The target is an MmcQ-like protein from Jiulongibacter sediminis.

Target sequence: MMTFDEIRTFCLSLENVIEKPHFDRTAFRSKRIFLTHIPETYHINVKLTPKDQDLFSLPNKSVIYPVTNKWGLQGWTTIEFNQLDDETLIQIIETAYQIAST

Starting nanobody (numbered sequentially, not by an antibody scheme): QVQLQESGGGLVQAGGSLRLSCAASGRTADISAMAWFRQTPGKEREFVAAITWRNGEPLYADSVKGRLTISRGNAKNTVSLQMNVLKPDDTAVYYCAAIARVRGRYHRYWGQGTQVTVSS

All structures and binding effects described here are computed predictions, not laboratory measurements.

## Mutant 1: p.Arg54Lys/p.Ile99Phe

In the binder's CDR2, Arg54 hydrogen-bonds to the backbone of target Leu14 and lies against Glu15. In CDR3, Ile99 touches target Thr9 and Phe10. The double replacement is predicted to bind better than the start and becomes the running best.

Lys54 keeps the hydrogen bond but leaves Glu15, while Phe99 adds target Met2. The larger ring plausibly covers more hydrophobic surface, though neither replacement is tested alone.

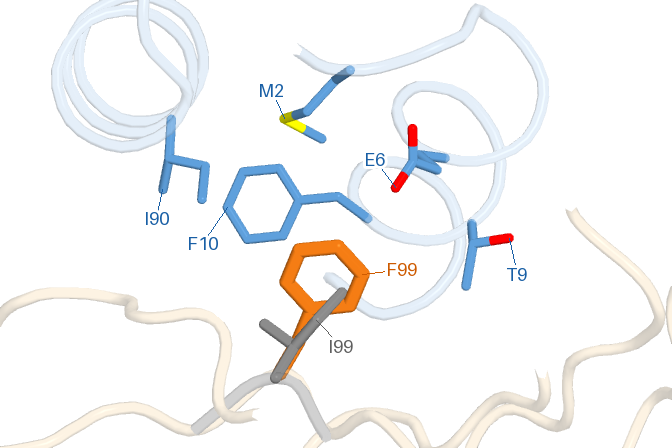
Close-up of p.Ile99Phe, with the old side chain gray, the new one orange and target Met2, Glu6, Thr9, Phe10 and Ile90 blue. Throughout, dashed lines are the polar contacts of just the one model drawn; the text counts only contacts that most of the models share.

## Mutant 2: p.Phe99Leu

The binder's Phe99, resting on target Met2, Thr9 and Phe10, becomes leucine. This scores far below the running best, so phenylalanine stays.

The binder can no longer be placed reliably on the target, leaving no contacts to interpret. Hydrophobicity alone seems insufficient here, and size and shape probably matter too.

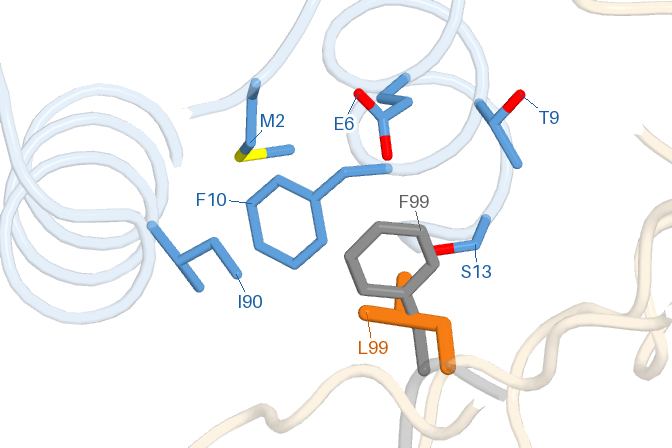
The p.Phe99Leu replacement beside target Met2, Thr9, Phe10 and Ile90.

## Mutant 3: p.Leu59Thr/p.Tyr106Ser

Leu59 in CDR2 touches target Arg8 and Leu12, and Tyr106 in CDR3 lies across target Phe10, Leu14 and Glu94. Making both small and polar is predicted to weaken binding greatly, and the pair is dropped.

Thr59 touches target Asp5 and hydrogen-bonds to Arg8, which also gains a salt bridge with binder Glu57. Ser106 keeps Phe10 and hydrogen-bonds to Glu94, but neither target leucine retains its contact with these positions. The new polar interactions, which compete with water, probably cannot repay the lost packing.

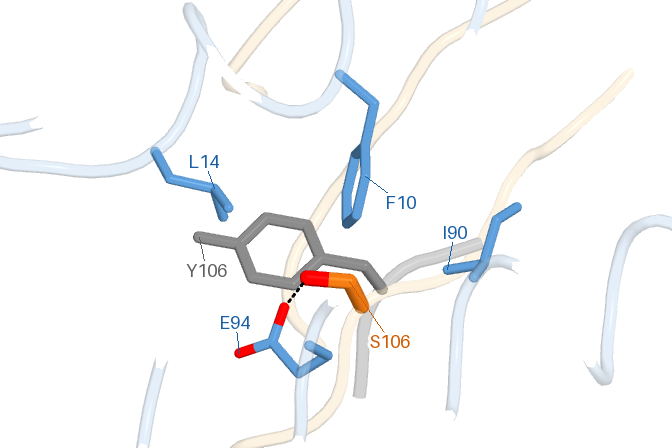
Target Phe10, Leu14, Ile90 and Glu94 around p.Tyr106Ser.

## Mutant 4: p.Ser32Leu/p.Phe99Leu

Leucine replaces both Ser32 in CDR1, which hydrogen-bonds to target Ser13, and Phe99, which covers target Met2, Thr9 and Phe10. The mutant is far inferior to the running best by the score and is discarded.

No dependable binding arrangement emerges. Since p.Phe99Leu does this by itself, the result says little about Leu32.

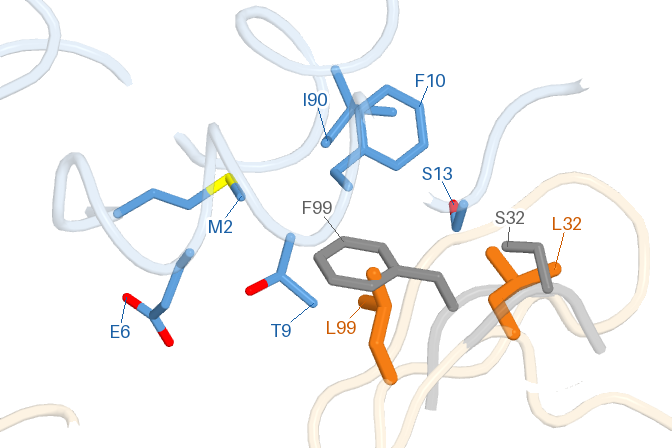
Both p.Phe99Leu and p.Ser32Leu, near target Met2, Thr9, Phe10 and Ser13.

## Mutant 5: p.Thr52Pro

Thr52 in CDR2 sits against target Leu12 and Ser13. With proline there, the nanobody is predicted to bind worse, and the running best stands.

Pro52 only grazes those residues. Proline's ring folds back onto its own backbone and removes the amide hydrogen, so it may both reach less well and disturb the local conformation.

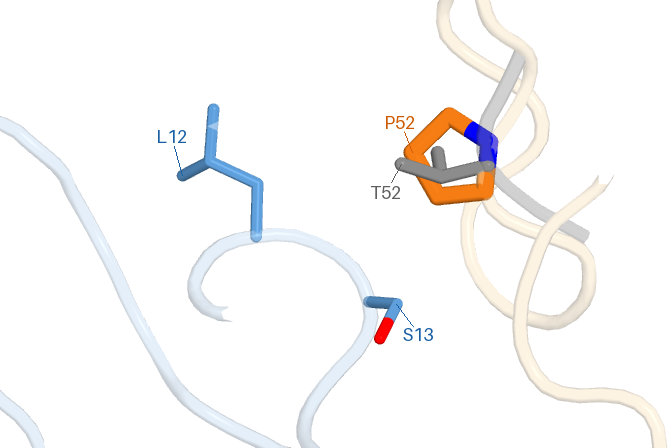
A view of p.Thr52Pro with target Leu12 and Ser13.

## Mutant 6: p.Ser32Ala/p.Phe99Asn

This pair removes the binder's Ser32 hydroxyl, bonded to target Ser13, and puts an amide where Phe99 meets target Met2, Thr9 and Phe10. It is predicted to be very harmful and is not kept.

The modelled placement is too uncertain to read. A small polar residue facing a largely hydrophobic patch is the likelier culprit, although the replacements are not separated.

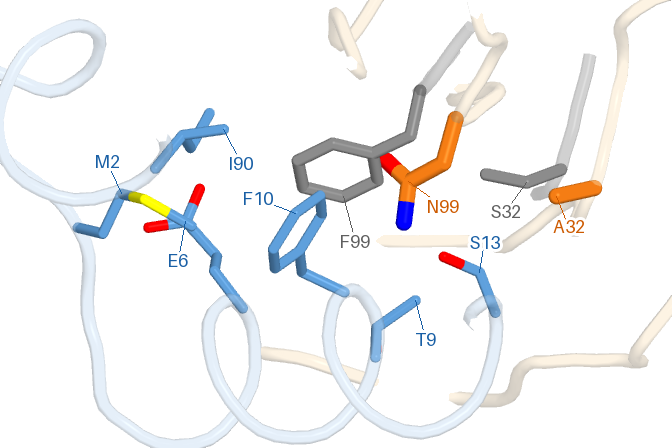
The p.Phe99Asn and p.Ser32Ala replacements with target Met2, Thr9, Phe10 and Ser13.

## Mutant 7: p.Thr52Ile

Binder Thr52, next to target Leu12 and Ser13, now becomes isoleucine. The mutant scores above the running best and takes its place.

Ile52 keeps the same partners, and binder Phe99 gains contact with target Ile90. Isoleucine is beta-branched like threonine but larger and nonpolar, so it probably suits Leu12 better without imposing proline's backbone constraints.

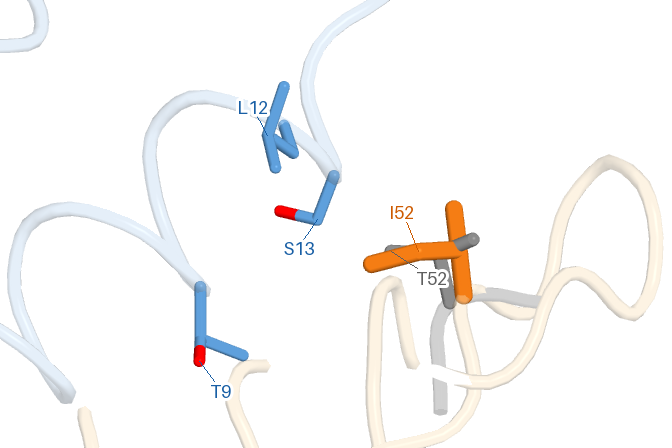
Target Thr9, Leu12 and Ser13 beside p.Thr52Ile.

## Mutant 8: p.Ala33Phe/p.Ile52Ser

Ala33 in CDR1 just brushes target Thr9 and Ser13, while binder Ile52 rests on target Leu12 and Ser13. Enlarging the first and shrinking the second is predicted to weaken binding sharply, so neither is carried forward.

There is no trustworthy model of the interface. Phenylalanine may not fit at 33, and serine may give up useful hydrophobic contact at 52, but their shares are unknown.

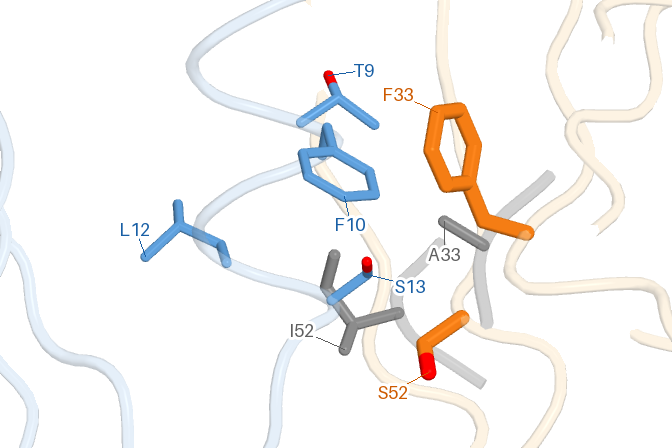
Close-up of p.Ala33Phe/p.Ile52Ser with target Thr9, Phe10, Leu12 and Ser13.

## Mutant 9: p.Ser32Ala/p.Arg108Lys

Binder Ser32 hydrogen-bonds to target Ser13, and Arg108 in CDR3 forms salt bridges with target Glu6 and Asp86. Replacing both is predicted to strengthen binding, making this the running best.

Ala32 loses the hydrogen bond and hardly reaches Ser13, so that bond appears dispensable. Lys108 preserves the positive charge and the salt bridges. These contacts do not explain the gain, and neither replacement can be credited individually.

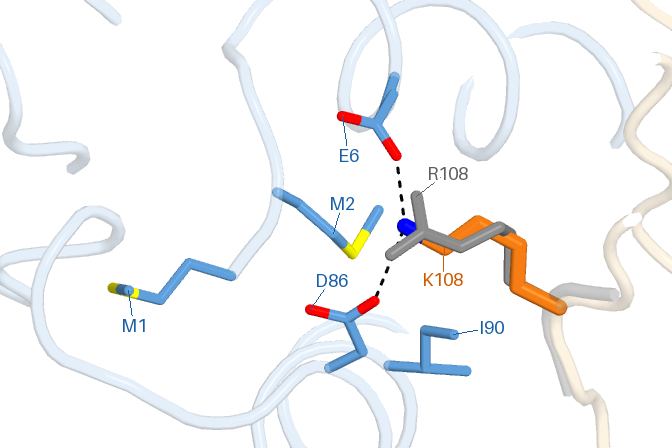
The p.Arg108Lys replacement near target Met2, Glu6, Asp86 and Ile90.

## Mutant 10: p.Lys54Asn

In the running best, Lys54 hydrogen-bonds to the backbone of target Leu12 and Leu14. Asparagine is predicted to be harmless, scoring about the same, and lysine stays.

The shorter Asn54 loses those bonds and only skims target Ser13. They may be worth little overall, perhaps because water satisfies the same groups about as well.

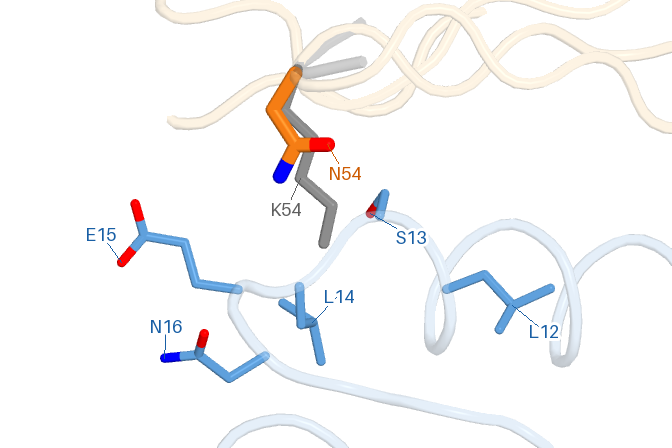
A view of p.Lys54Asn alongside target Leu12, Ser13, Leu14, Glu15 and Asn16.

## Mutant 11: p.Ile52Thr/p.Tyr106Asn

Binder Ile52, on target Leu12 and Ser13, reverts to threonine, and Tyr106, on target Phe10, Leu14 and Glu94, becomes asparagine. The combination scores below the running best and is set aside.

Thr52 retains its neighbours. Asn106 touches Phe10 and hydrogen-bonds to Glu94 but loses Leu14. Binder Arg101 also pairs with Glu94, and binder Lys54 trades its backbone bonds for a salt bridge with target Glu15. Undoing the favorable p.Thr52Ile could account for the decline, so the cost of Asn106 is unclear.

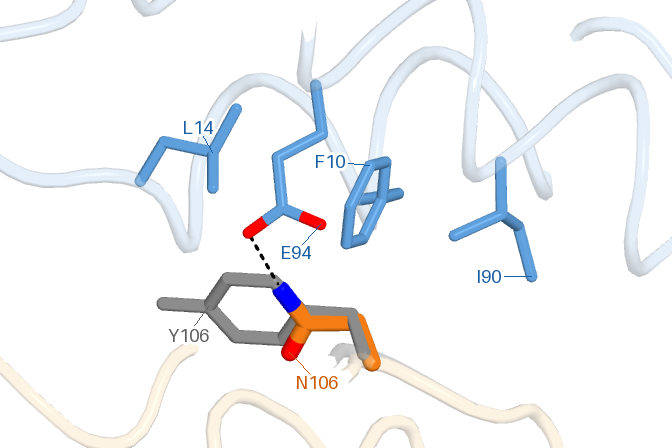
Close-up of p.Tyr106Asn with target Phe10, Leu14, Ile90 and Glu94.

## Mutant 12: p.Leu59Ile/p.Arg105Leu

Binder Leu59 touches target Leu12, and Arg105 in CDR3 makes a salt bridge with target Glu87. This mutant is predicted to bind worse, leaving the running best unchanged.

Ile59 shifts to target Thr9, while Leu105 finds no consistent partner. Losing the charge pair is a reasonable explanation, though the altered packing at 59 could also contribute.

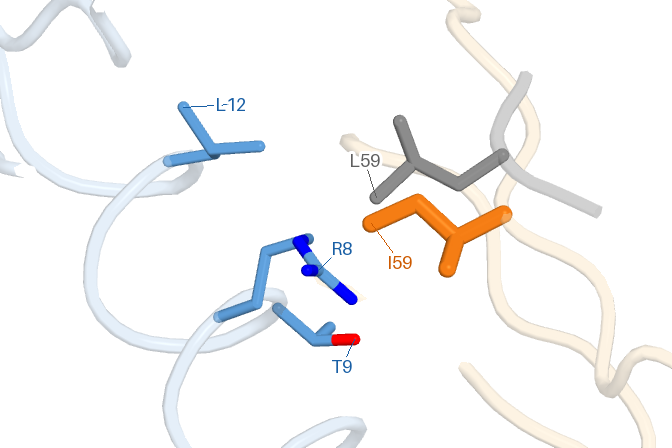
Target Arg8, Thr9 and Leu12 around p.Leu59Ile.

## Mutant 13: p.Tyr106Trp

A larger aromatic replaces binder Tyr106 against target Phe10, Leu14 and Glu94. It is inferior by the score, so tyrosine remains.

Trp106 keeps those partners and adds target Ile90, while binder Lys108 loses its close packing against target Asp86. The bulkier ring may nudge CDR3 out of its preferred fit. Reaching more of the target does not guarantee a better prediction.

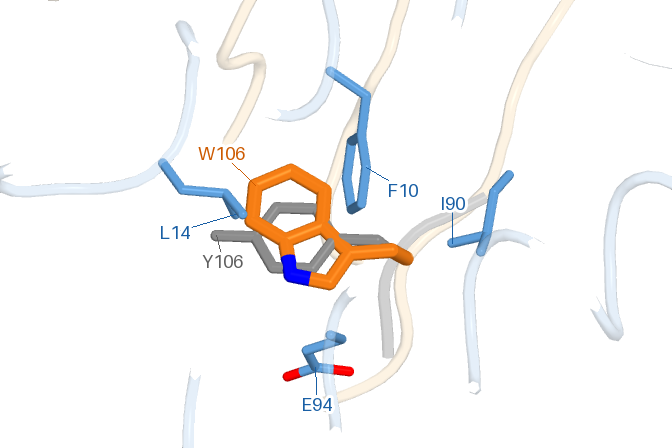
The p.Tyr106Trp replacement among target Phe10, Leu14, Ile90 and Glu94.

## Mutant 14: p.Phe99Tyr

Binder Phe99 by now contacts target Met2, Glu6, Thr9, Phe10 and Ile90. Adding a hydroxyl to its ring is predicted to be harmful, and the running best holds.

Tyr99 hydrogen-bonds to the Glu6 backbone but no longer lies snugly against Met2 or Glu6. Accommodating the hydroxyl and stripping its water probably costs more than the new bond returns.

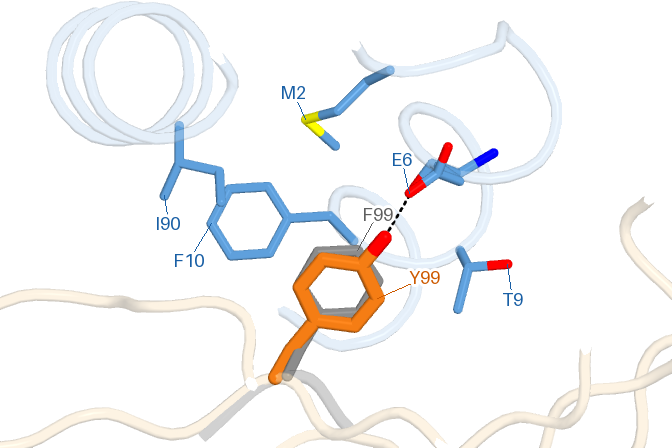
A view of p.Phe99Tyr with target Met2, Glu6, Thr9, Phe10 and Ile90.

## Mutant 15: p.Phe99Trp/p.Tyr106Ile

Both of these CDR3 rings touch target Phe10. Phe99 also meets target Met2, Glu6, Thr9 and Ile90, and Tyr106 meets target Leu14 and Glu94. The double replacement scores far below the running best and is dropped.

Trp99 loses Met2 and Ile90, and Ile106 retains only Phe10, although binder Arg101 gains a salt bridge with Glu94. Tryptophan may be too bulky for its site and isoleucine too short for the other, and either could dominate.

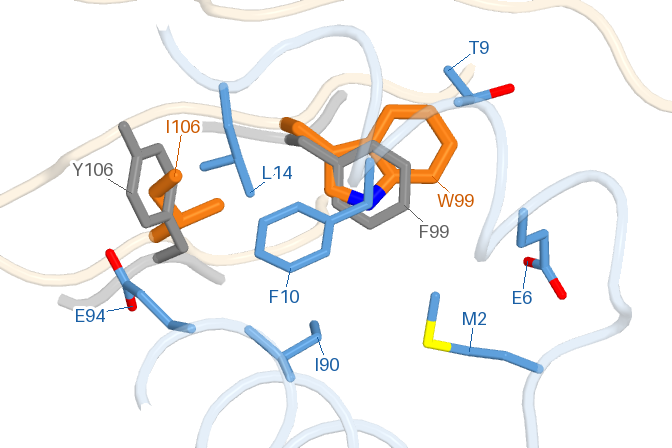
Both p.Phe99Trp and p.Tyr106Ile, near target Met2, Phe10, Leu14, Ile90 and Glu94.

## Mutant 16: p.Leu59Ile/p.Tyr106Arg

Binder Leu59 leans on target Leu12, and Tyr106 spans target Phe10, Leu14 and Glu94. With isoleucine and arginine in their places, the nanobody is predicted to bind much worse, and neither is adopted.

Arg106 keeps tyrosine's partners and adds a salt bridge with Glu94, but Ile59 makes only marginal contact. Binder Lys54 loses its bond to the Leu12 backbone, and binder Phe99 leaves target Glu6. A looser fit across the interface may outweigh the added charge pair.

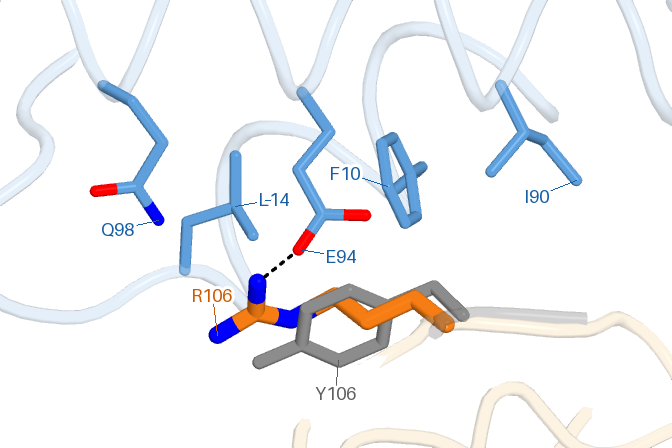
Target Phe10, Leu14, Ile90, Glu94 and Gln98 around p.Tyr106Arg.

## Mutant 17: p.Tyr106Lys

Lysine alone replaces binder Tyr106, the ring over target Phe10, Leu14 and Glu94. This is predicted to weaken binding greatly and is not kept.

Lys106 makes no persistent contact with the target, even with acidic Glu94. A flexible, charged chain seems a poor substitute for a flat ring on this partly hydrophobic surface.

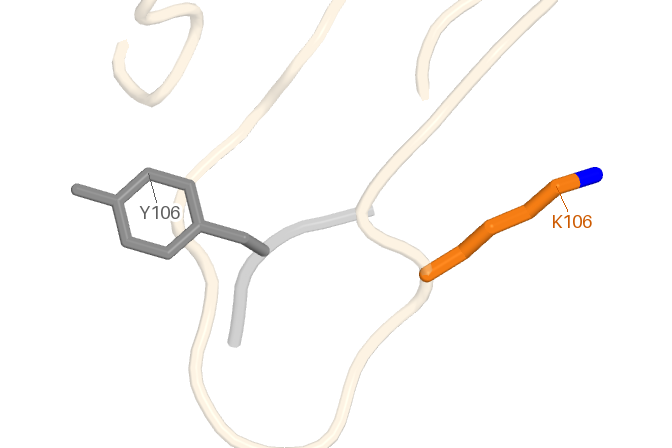
Close-up of p.Tyr106Lys, with the old binder laid onto the new pose and no target residues drawn.

## What the predictions favor

The overall best is mutant 9, which carries p.Ser32Ala/p.Thr52Ile/p.Arg54Lys/p.Ile99Phe/p.Arg108Lys. It scores far above the starting nanobody, and its interface is modelled with confidence.

Final sequence: QVQLQESGGGLVQAGGSLRLSCAASGRTADIAAMAWFRQTPGKEREFVAAIIWKNGEPLYADSVKGRLTISRGNAKNTVSLQMNVLKPDDTAVYYCAAFARVRGRYHKYWGQGTQVTVSS

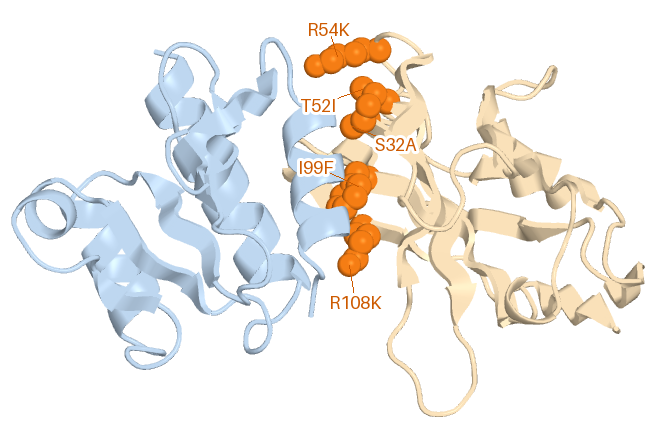
The whole final complex, with the target pale blue, the binder pale orange and side chains that differ from the start as orange spheres.

The predictions favor aromatic rings of the appropriate size around target Phe10. At binder position 99, phenylalanine also reaches target Met2 and Ile90, and it outscores leucine and tyrosine in direct comparisons. At 106, tyrosine spans target Leu14 and Glu94 and outscores tryptophan and lysine. Every paired mutant that removes either ring also scores lower.

Beside this core, they favor nonpolar binder residues against target Leu12: isoleucine at 52 and, less certainly, leucine at 59. The best design also keeps positive charges opposite the target's acids, with Lys108 facing Glu6 and Asp86 and Arg105 facing Glu87, though neither charge is removed in isolation. In the framework, Phe37 and Trp110 contact target Glu6 and Phe47 contacts target Asp5, all untested. Binder positions 32 and 54 look more forgiving, accepting alanine and asparagine respectively.

The predictions argue against proline at 52, larger or more polar replacements for the CDR3 rings, and trading well-fitted hydrophobic contact for an extra hydrogen bond or salt bridge.